Editing a nanobody against Escherichia coli antigen 43

The surface covered by this nanobody is a stretch of beta strands and short loops on antigen 43 (Ag43), an Escherichia coli autotransporter involved in biofilm formation. It is rich in glycine, alanine, serine and threonine, with a few charged side chains among them.

Target sequence: MEGKADNVVLENGGRLDVLTGHTATNTRVDDGGTLDVRNGGTATTVSMGNGGVLLADSGAAVSGTRSDGKAFSIGGGQADALMLEKGSSFTLNAGDTATDTTVNGGLFTARGGTLAGTTTLNNGAILTLSGRR

Starting nanobody: QVQLVESGGGLVQAGGSLRLSCTASGYTGTFQGMAWYRQAPGKERELVAAIGVFGNTNYADSVKGRFTISRDNTKNTVSLQMDSLKPEDTAVYYCNAESADPSSGRVRDFWGQGTQVTVSS

This is the structural model for those sequences.
Amino acid sequence: MEGKADNVVLENGGRLDVLTGHTATNTRVDDGGTLDVRNGGTATTVSMGNGGVLLADSGAAVSGTRSDGKAFSIGGGQADALMLEKGSSFTLNAGDTATDTTVNGGLFTARGGTLAGTTTLNNGAILTLSGRR
Amino acid sequence: QVQLVESGGGLVQAGGSLRLSCTASGYTGTFQGMAWYRQAPGKERELVAAIGVFGNTNYADSVKGRFTISRDNTKNTVSLQMDSLKPEDTAVYYCNAESADPSSGRVRDFWGQGTQVTVSS
């Protein structure tokens, strides 16, 4: 596997780190599992289950399905329809845009990027604004 | 050109069953999400059921235990089995399919034209 992972199921403490320049395909993240996609890493066809954890920033490329069955995407300096459950964390880099983000107990850090559409904070969600006001 | 075509709507008596089907054409991949929405007169469109590429499902509380969503990824088909129908289920039902593009970070939604379901008391 030259930096490539396929058909991985993450649960009960399982963790997959997708490093810069590396790729994962068909990753399922169930309760107790963690998918960490570093800046410059790529994870496609991700399925987020209840209790699954996604860690990423806007420099990653991630496409997949939220725990409610709806799609989300991160890439090209944008995030669209991202849902952050408890334990999940997303950092929006300066110059990037996040549209229609739902934070359901997770952590959303905006480091000078743009928040577009409606950003929803639920269940003890944390939104941190840093960098230029 | 992505096109979604629904079938299976109609008039049914309360307590009856219908099966909706929707086939997508003009798309060369597997959609990340597929779903059924419904809209009753004077109301906003609402999610009925969604199903992800690995078969994980989510249902509106009002239909849990009565409706079952399924998909066939090789045919890009999504279906909704509706049992124990109630007059409150009367609505236009819309097929939805979603693609996620990690190159752009965009989600695209594709919609069918809708199929009428009428449940008489």

Every statement about binding here comes from a prediction, and the structures were likewise computed, not measured. Numbering is sequential along each chain and follows no antibody scheme.

At the start, the nanobody's CDR3 lay across the target between Ala61 and Asp80, and its CDR2 covered target Thr45, Ser47 and Asp68. Binder Tyr37, Asn96 and Glu98 surrounded target Lys70. Each candidate was made from the working design, the best so far, and compared with it.

The first candidate changed glutamate 98 to aspartate and serine 103 to glycine in CDR3, and predicted binding was reduced. The shorter acid kept the salt bridge to target Lys70 but no longer packed against it, while Gly103 lost the backbone hydrogen bond to target Gly76. Either loss could have mattered.

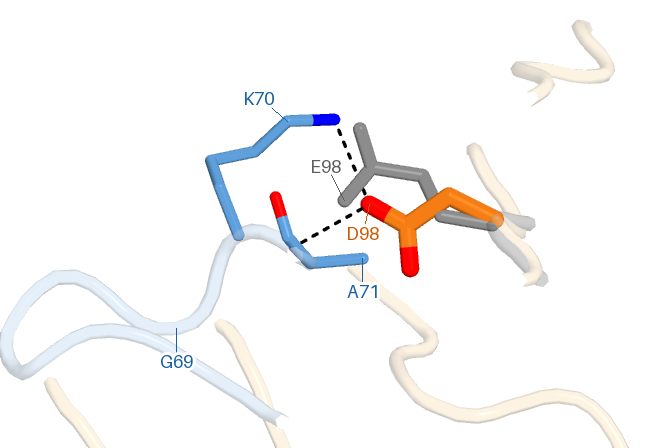
Glutamate 98 to aspartate beside target Gly69, Lys70 and Ala71, with the old side chain gray, the new one orange and the target blue. The close-ups each come from a single predicted structure, whose polar contacts are dashed; the text follows the consensus of the predictions, so the two can differ.

Changing valine 107 to alanine in CDR3 was predicted to be strongly deleterious. The valine had rested against target Ala71, Phe72 and Asp80, and the variant could not be placed reliably. Removing its methyl groups probably left that patch underfilled.

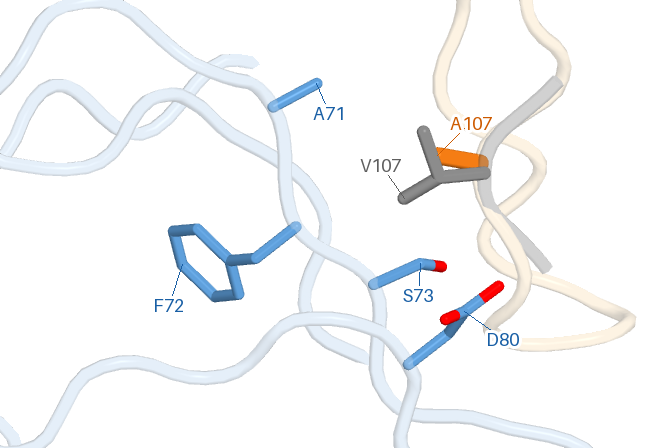
Valine 107 to alanine, overlaid on the earlier pose near target Ala71, Phe72 and Asp80.

With alanine 100 changed to serine, also in CDR3, predicted binding improved. The alanine had simply leaned on target Ser63. Serine kept that contact and added hydrogen bonds to target Ser63, Ser73 and the backbone of Gly64 and Phe72, while binder Pro102 reached target Val62. A small hydroxyl seemed well suited to these polar strands, and this became the working design.

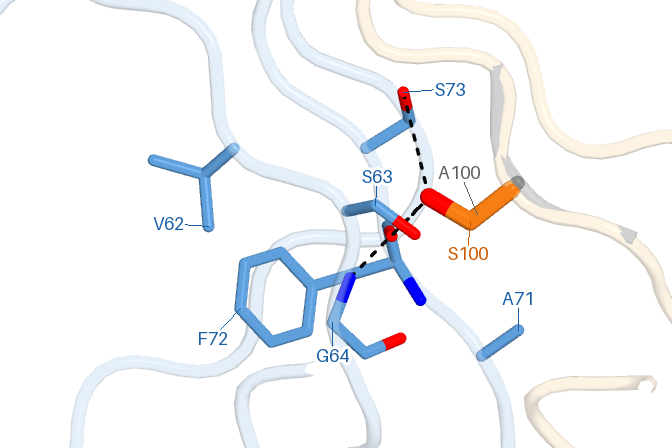
Alanine 100 to serine among target Ser63, Gly64, Phe72 and Ser73.

The next candidate combined serine 100 to aspartate with serine 103 to arginine and was predicted to bind far worse. No dependable complex emerged. Binder Ser103 had only grazed target Gly75 and Gly76, whereas Ser100 was closely surrounded, so burying a charge there is a plausible but unseparated cause.

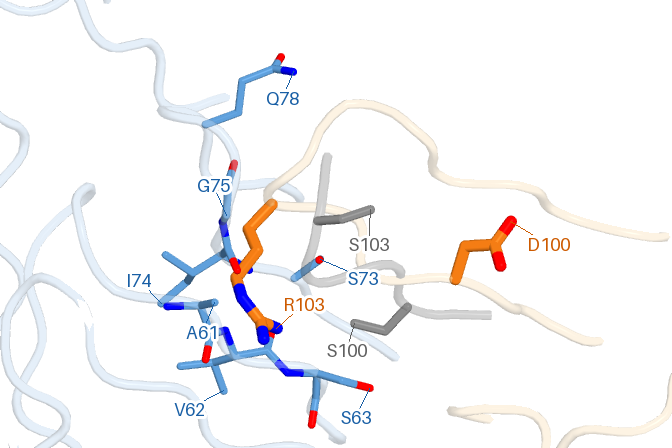
Serine 100 to aspartate and serine 103 to arginine, overlaid on the earlier pose near target Ser63, Ser73 and Gly75.

Glutamine 32 to glutamate in CDR1, with serine 104 to leucine in CDR3, greatly reduced predicted binding. Gln32 had hydrogen-bonded to target Ser63 and Thr65, and the Ser104 backbone to target Gln78. The variant's placement was uncertain, and either the new charge or the added bulk might have been responsible.

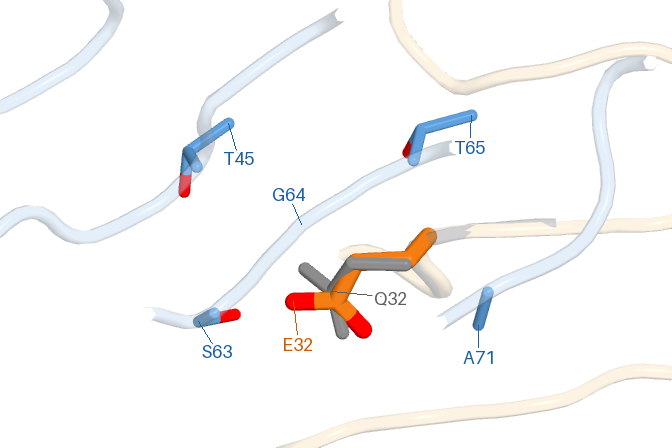
Glutamine 32 to glutamate, overlaid on the earlier pose near target Ser63, Gly64 and Thr65.

Pairing asparagine 56 to tryptophan in CDR2 with valine 107 to threonine was predicted to be highly deleterious, and left no trustworthy arrangement. Asn56 had bonded to the target backbone at Arg66 and Ser67, where an indole may not fit. Threonine resembles valine in shape but would put a hydroxyl against target Ala71 and Phe72.

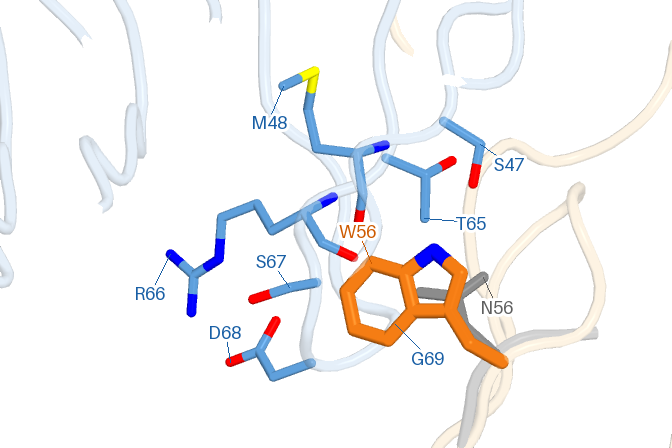
Asparagine 56 to tryptophan, overlaid on the earlier pose near target Arg66 and Ser67.

A candidate carrying glutamine 32 to leucine and arginine 106 to tyrosine was predicted to bind much worse. Leucine could not reproduce the amide's hydrogen bond to target Ser63, while Arg106 in CDR3 had only brushed target Ser73, Gln78 and Asp80. Without a reliable model or single edits, neither could be blamed.

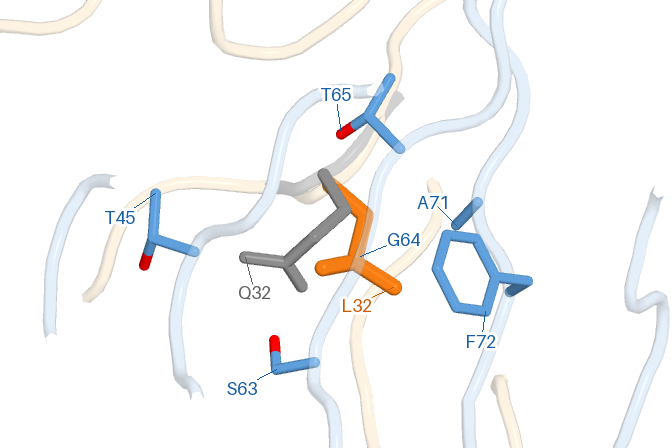
Glutamine 32 to leucine, overlaid on the earlier pose near target Ser63, Gly64 and Ala71.

Changing glycine 105 to glutamate in CDR3 sharply reduced predicted binding. The glycine had bonded backbone to backbone with target Gly75, and the variant found no convincing fit. So close an approach may leave no room for a side chain, or may need a turn that glycine makes most easily.

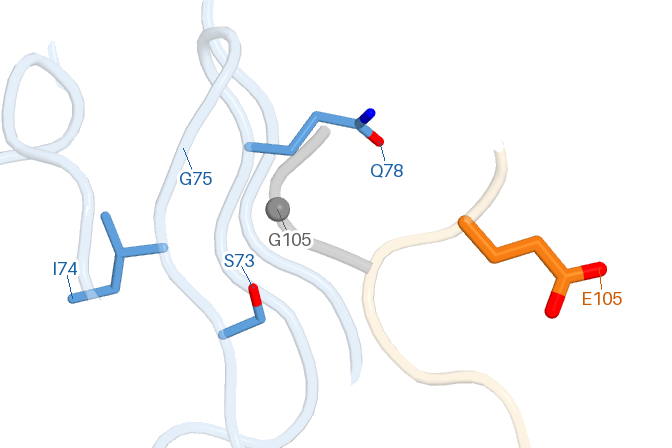
Glycine 105 to glutamate, overlaid on the earlier pose near target Ile74, Gly75 and Gln78.

Aspartate 101 to histidine, in the same loop, was predicted to be very deleterious. The aspartate had reached target Ser73 through its backbone, which histidine could also do, so the contacts did not explain why the complex became uncertain. Perhaps the side chain helped shape CDR3.

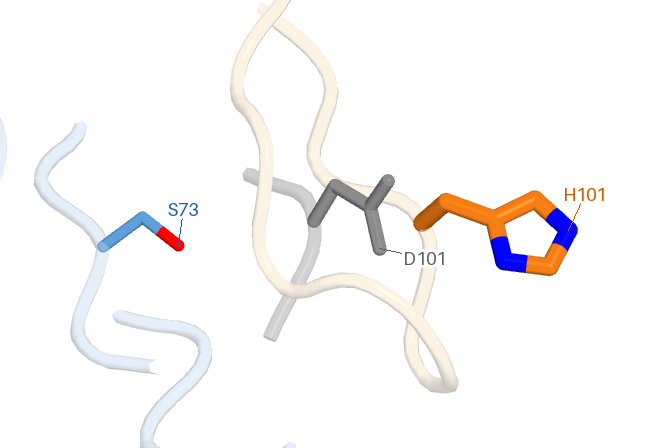
Aspartate 101 to histidine, overlaid on the earlier pose near target Ser73.

Glycine 33 to serine in CDR1 came with asparagine 58 to alanine in CDR2, and the candidate was predicted to bind better. Where glycine had hardly met the target, serine hydrogen-bonded to the Gly69 backbone and lay against Lys70 and Ala71. Ala58 still touched target Asp68. Meanwhile binder Gln32 let go of target Thr65 and Ala71, and binder Val53 slipped from target Thr45. The serine looked the likelier contributor, though it was not tested alone, and both edits were carried forward.

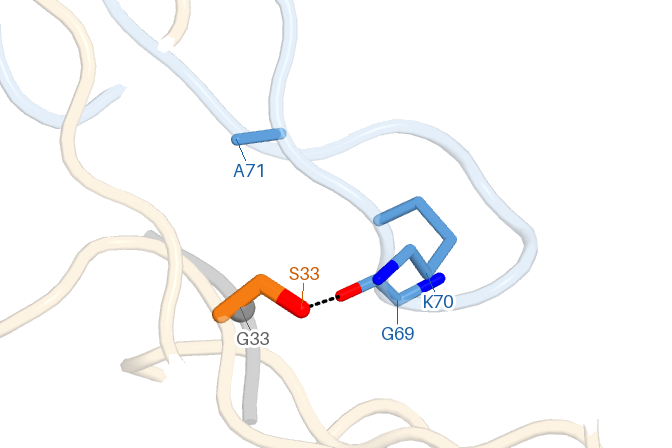
Glycine 33 to serine beside target Gly69, Lys70 and Ala71.

After valine 107 was changed to isoleucine, predicted binding was reduced. The contacts with target Ala71, Phe72 and Asp80 survived, but binder Pro102 left target Val62 and binder Ser104 lost its bond to target Gln78. The extra carbon may have nudged the loop. Taken with the alanine result, this suggested a site sized for valine.

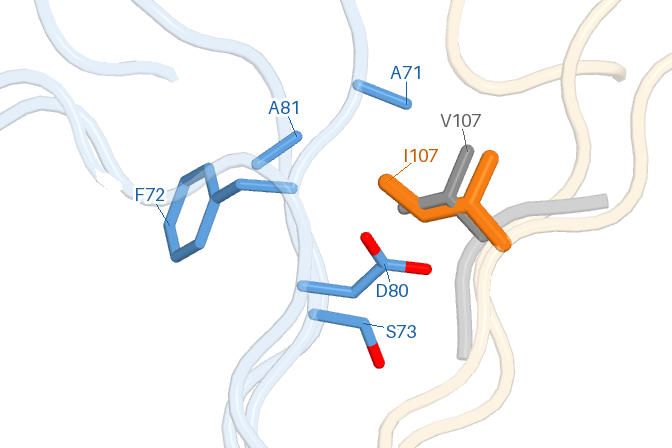
Valine 107 to isoleucine beside target Ala71, Phe72 and Asp80.

In CDR2, valine 53 to tyrosine together with alanine 58 to asparagine was predicted to be beneficial. The tyrosine settled against target Thr45, which the valine had by then scarcely reached. The restored Asn58 met target Asp68 as alanine had, and binder Pro102 lost touch with target Val62. The longer aromatic side chain plausibly closed a gap, although the edits were not separated. This became the working design.

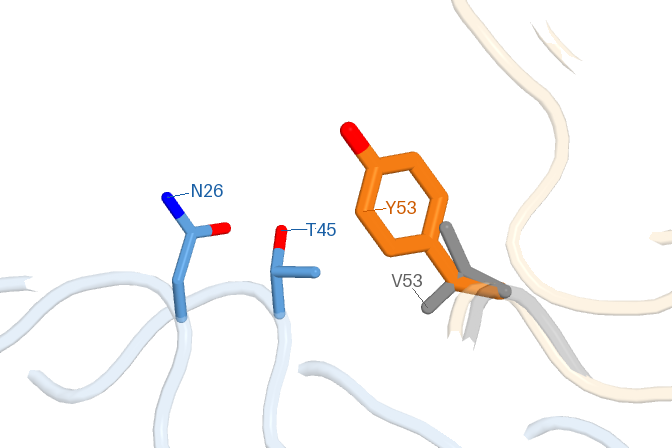
Valine 53 to tyrosine beside target Asn26 and Thr45.

Serine 104 to alanine gave a candidate predicted to bind far worse. Its backbone bond to target Gln78 remained, but binder Ser103 lost the bond it then had with target Gly76, and binder Arg106 gained one to target Ser73. These modest shifts hardly accounted for so large an effect, though the hydroxyl may have steadied the turn.

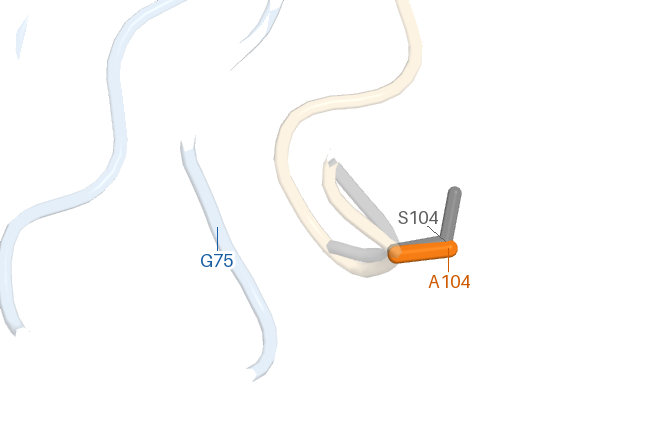
Serine 104 to alanine beside target Gly75.

With asparagine 58 changed to tyrosine and glycine 105 to lysine, predicted binding was greatly reduced and the placement became unreliable. Tyrosine brought bulk beside target Asp68, and lysine put a long side chain where the backbone had met target Gly75. The latter echoed the glutamate result, but the tyrosine could have contributed too.

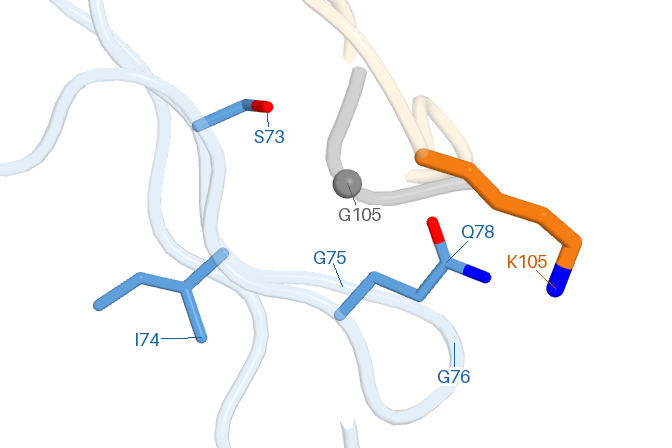
Glycine 105 to lysine beside target Ile74, Gly75 and Gly76.

Glycine 52 to glutamate in CDR2, combined with serine 104 to aspartate, was predicted to be strongly deleterious. The nanobody moved to a different pose, with its Glu52 against target Ala94 and its Asp104 just reaching target Leu107. Gly52 had sat near target Thr65 and Gly69, and Ser104 by target Gln78, so the original site presumably could not accommodate one or both acids.

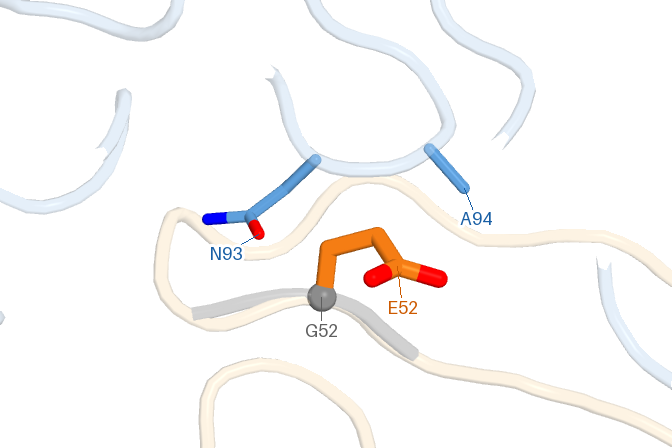
Glycine 52 to glutamate near target Asn93 and Ala94, with the old binder overlaid on the new pose.

Changing serine 33 to leucine reduced predicted binding severely, and no credible complex was found. Leucine lacks the hydroxyl that had bonded to target Gly69, and it was probably too large for a spot beside target Lys70 and Ala71 that had accepted glycine and serine.

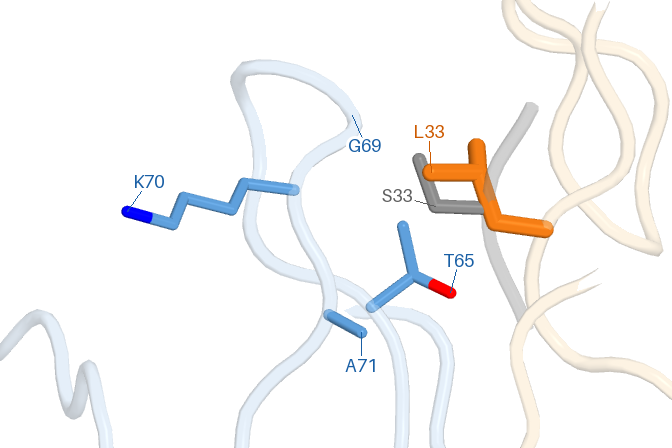
Serine 33 to leucine beside target Gly69, Lys70 and Ala71.

The candidate with serine 100 changed to valine was predicted to bind much worse and could not be positioned with any certainty. Valine cannot replace the hydroxyl's bonds to target Phe72 and Ser73. Since alanine had been tolerated here, crowding by the branched side chain probably mattered as well.

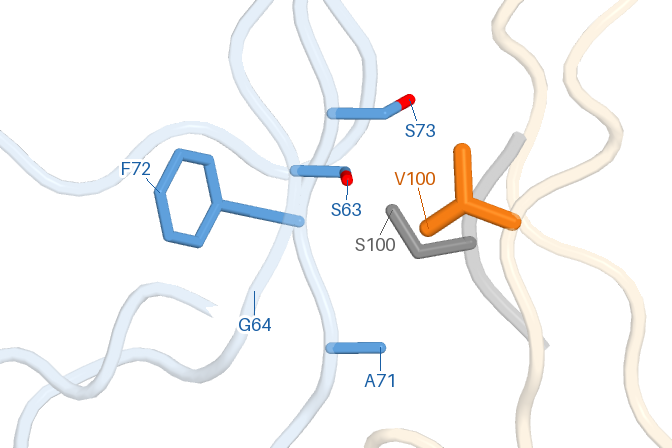
Serine 100 to valine beside target Ser63, Phe72 and Ser73.

The best design overall was the one that introduced Tyr53, and it was predicted to bind far better than the start, with a confidently modelled interface. Its net edits were glycine 33 to serine, valine 53 to tyrosine and alanine 100 to serine.

Final sequence: QVQLVESGGGLVQAGGSLRLSCTASGYTGTFQSMAWYRQAPGKERELVAAIGYFGNTNYADSVKGRFTISRDNTKNTVSLQMDSLKPEDTAVYYCNAESSDPSSGRVRDFWGQGTQVTVSS

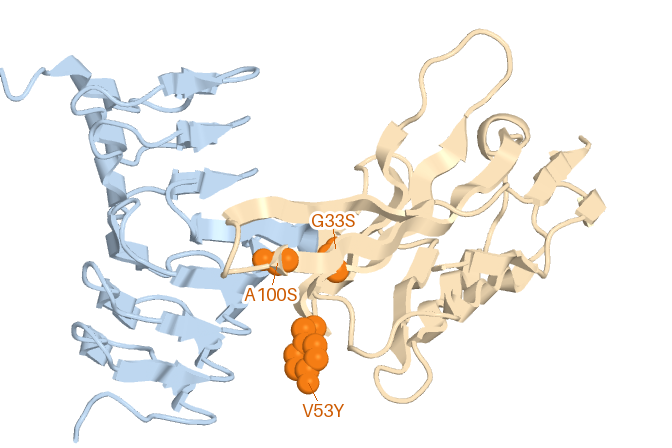
The final complex, with the target pale blue, the binder pale orange and the side chains that differ from the start as orange spheres.

For this target, the predictions favor a binder that lies close to the strands and hydrogen-bonds to their backbone. That means small hydroxyl side chains at binder position 100 and probably 33, with Tyr37, Asn96 and Glu98 supplying polar partners and a countercharge for target Lys70. In CDR3 they favor keeping Asp101, Ser104 and Gly105, and a valine at 107 against target Ala71 and Phe72. Aromatic bulk appears to suit binder positions 53 and 54, over target Thr45. They disfavor bulky or branched hydrophobic residues at 33 and 100, long side chains at 105 and a change of size at 107. Every candidate that introduced a new charge at the interface was also predicted to bind far worse.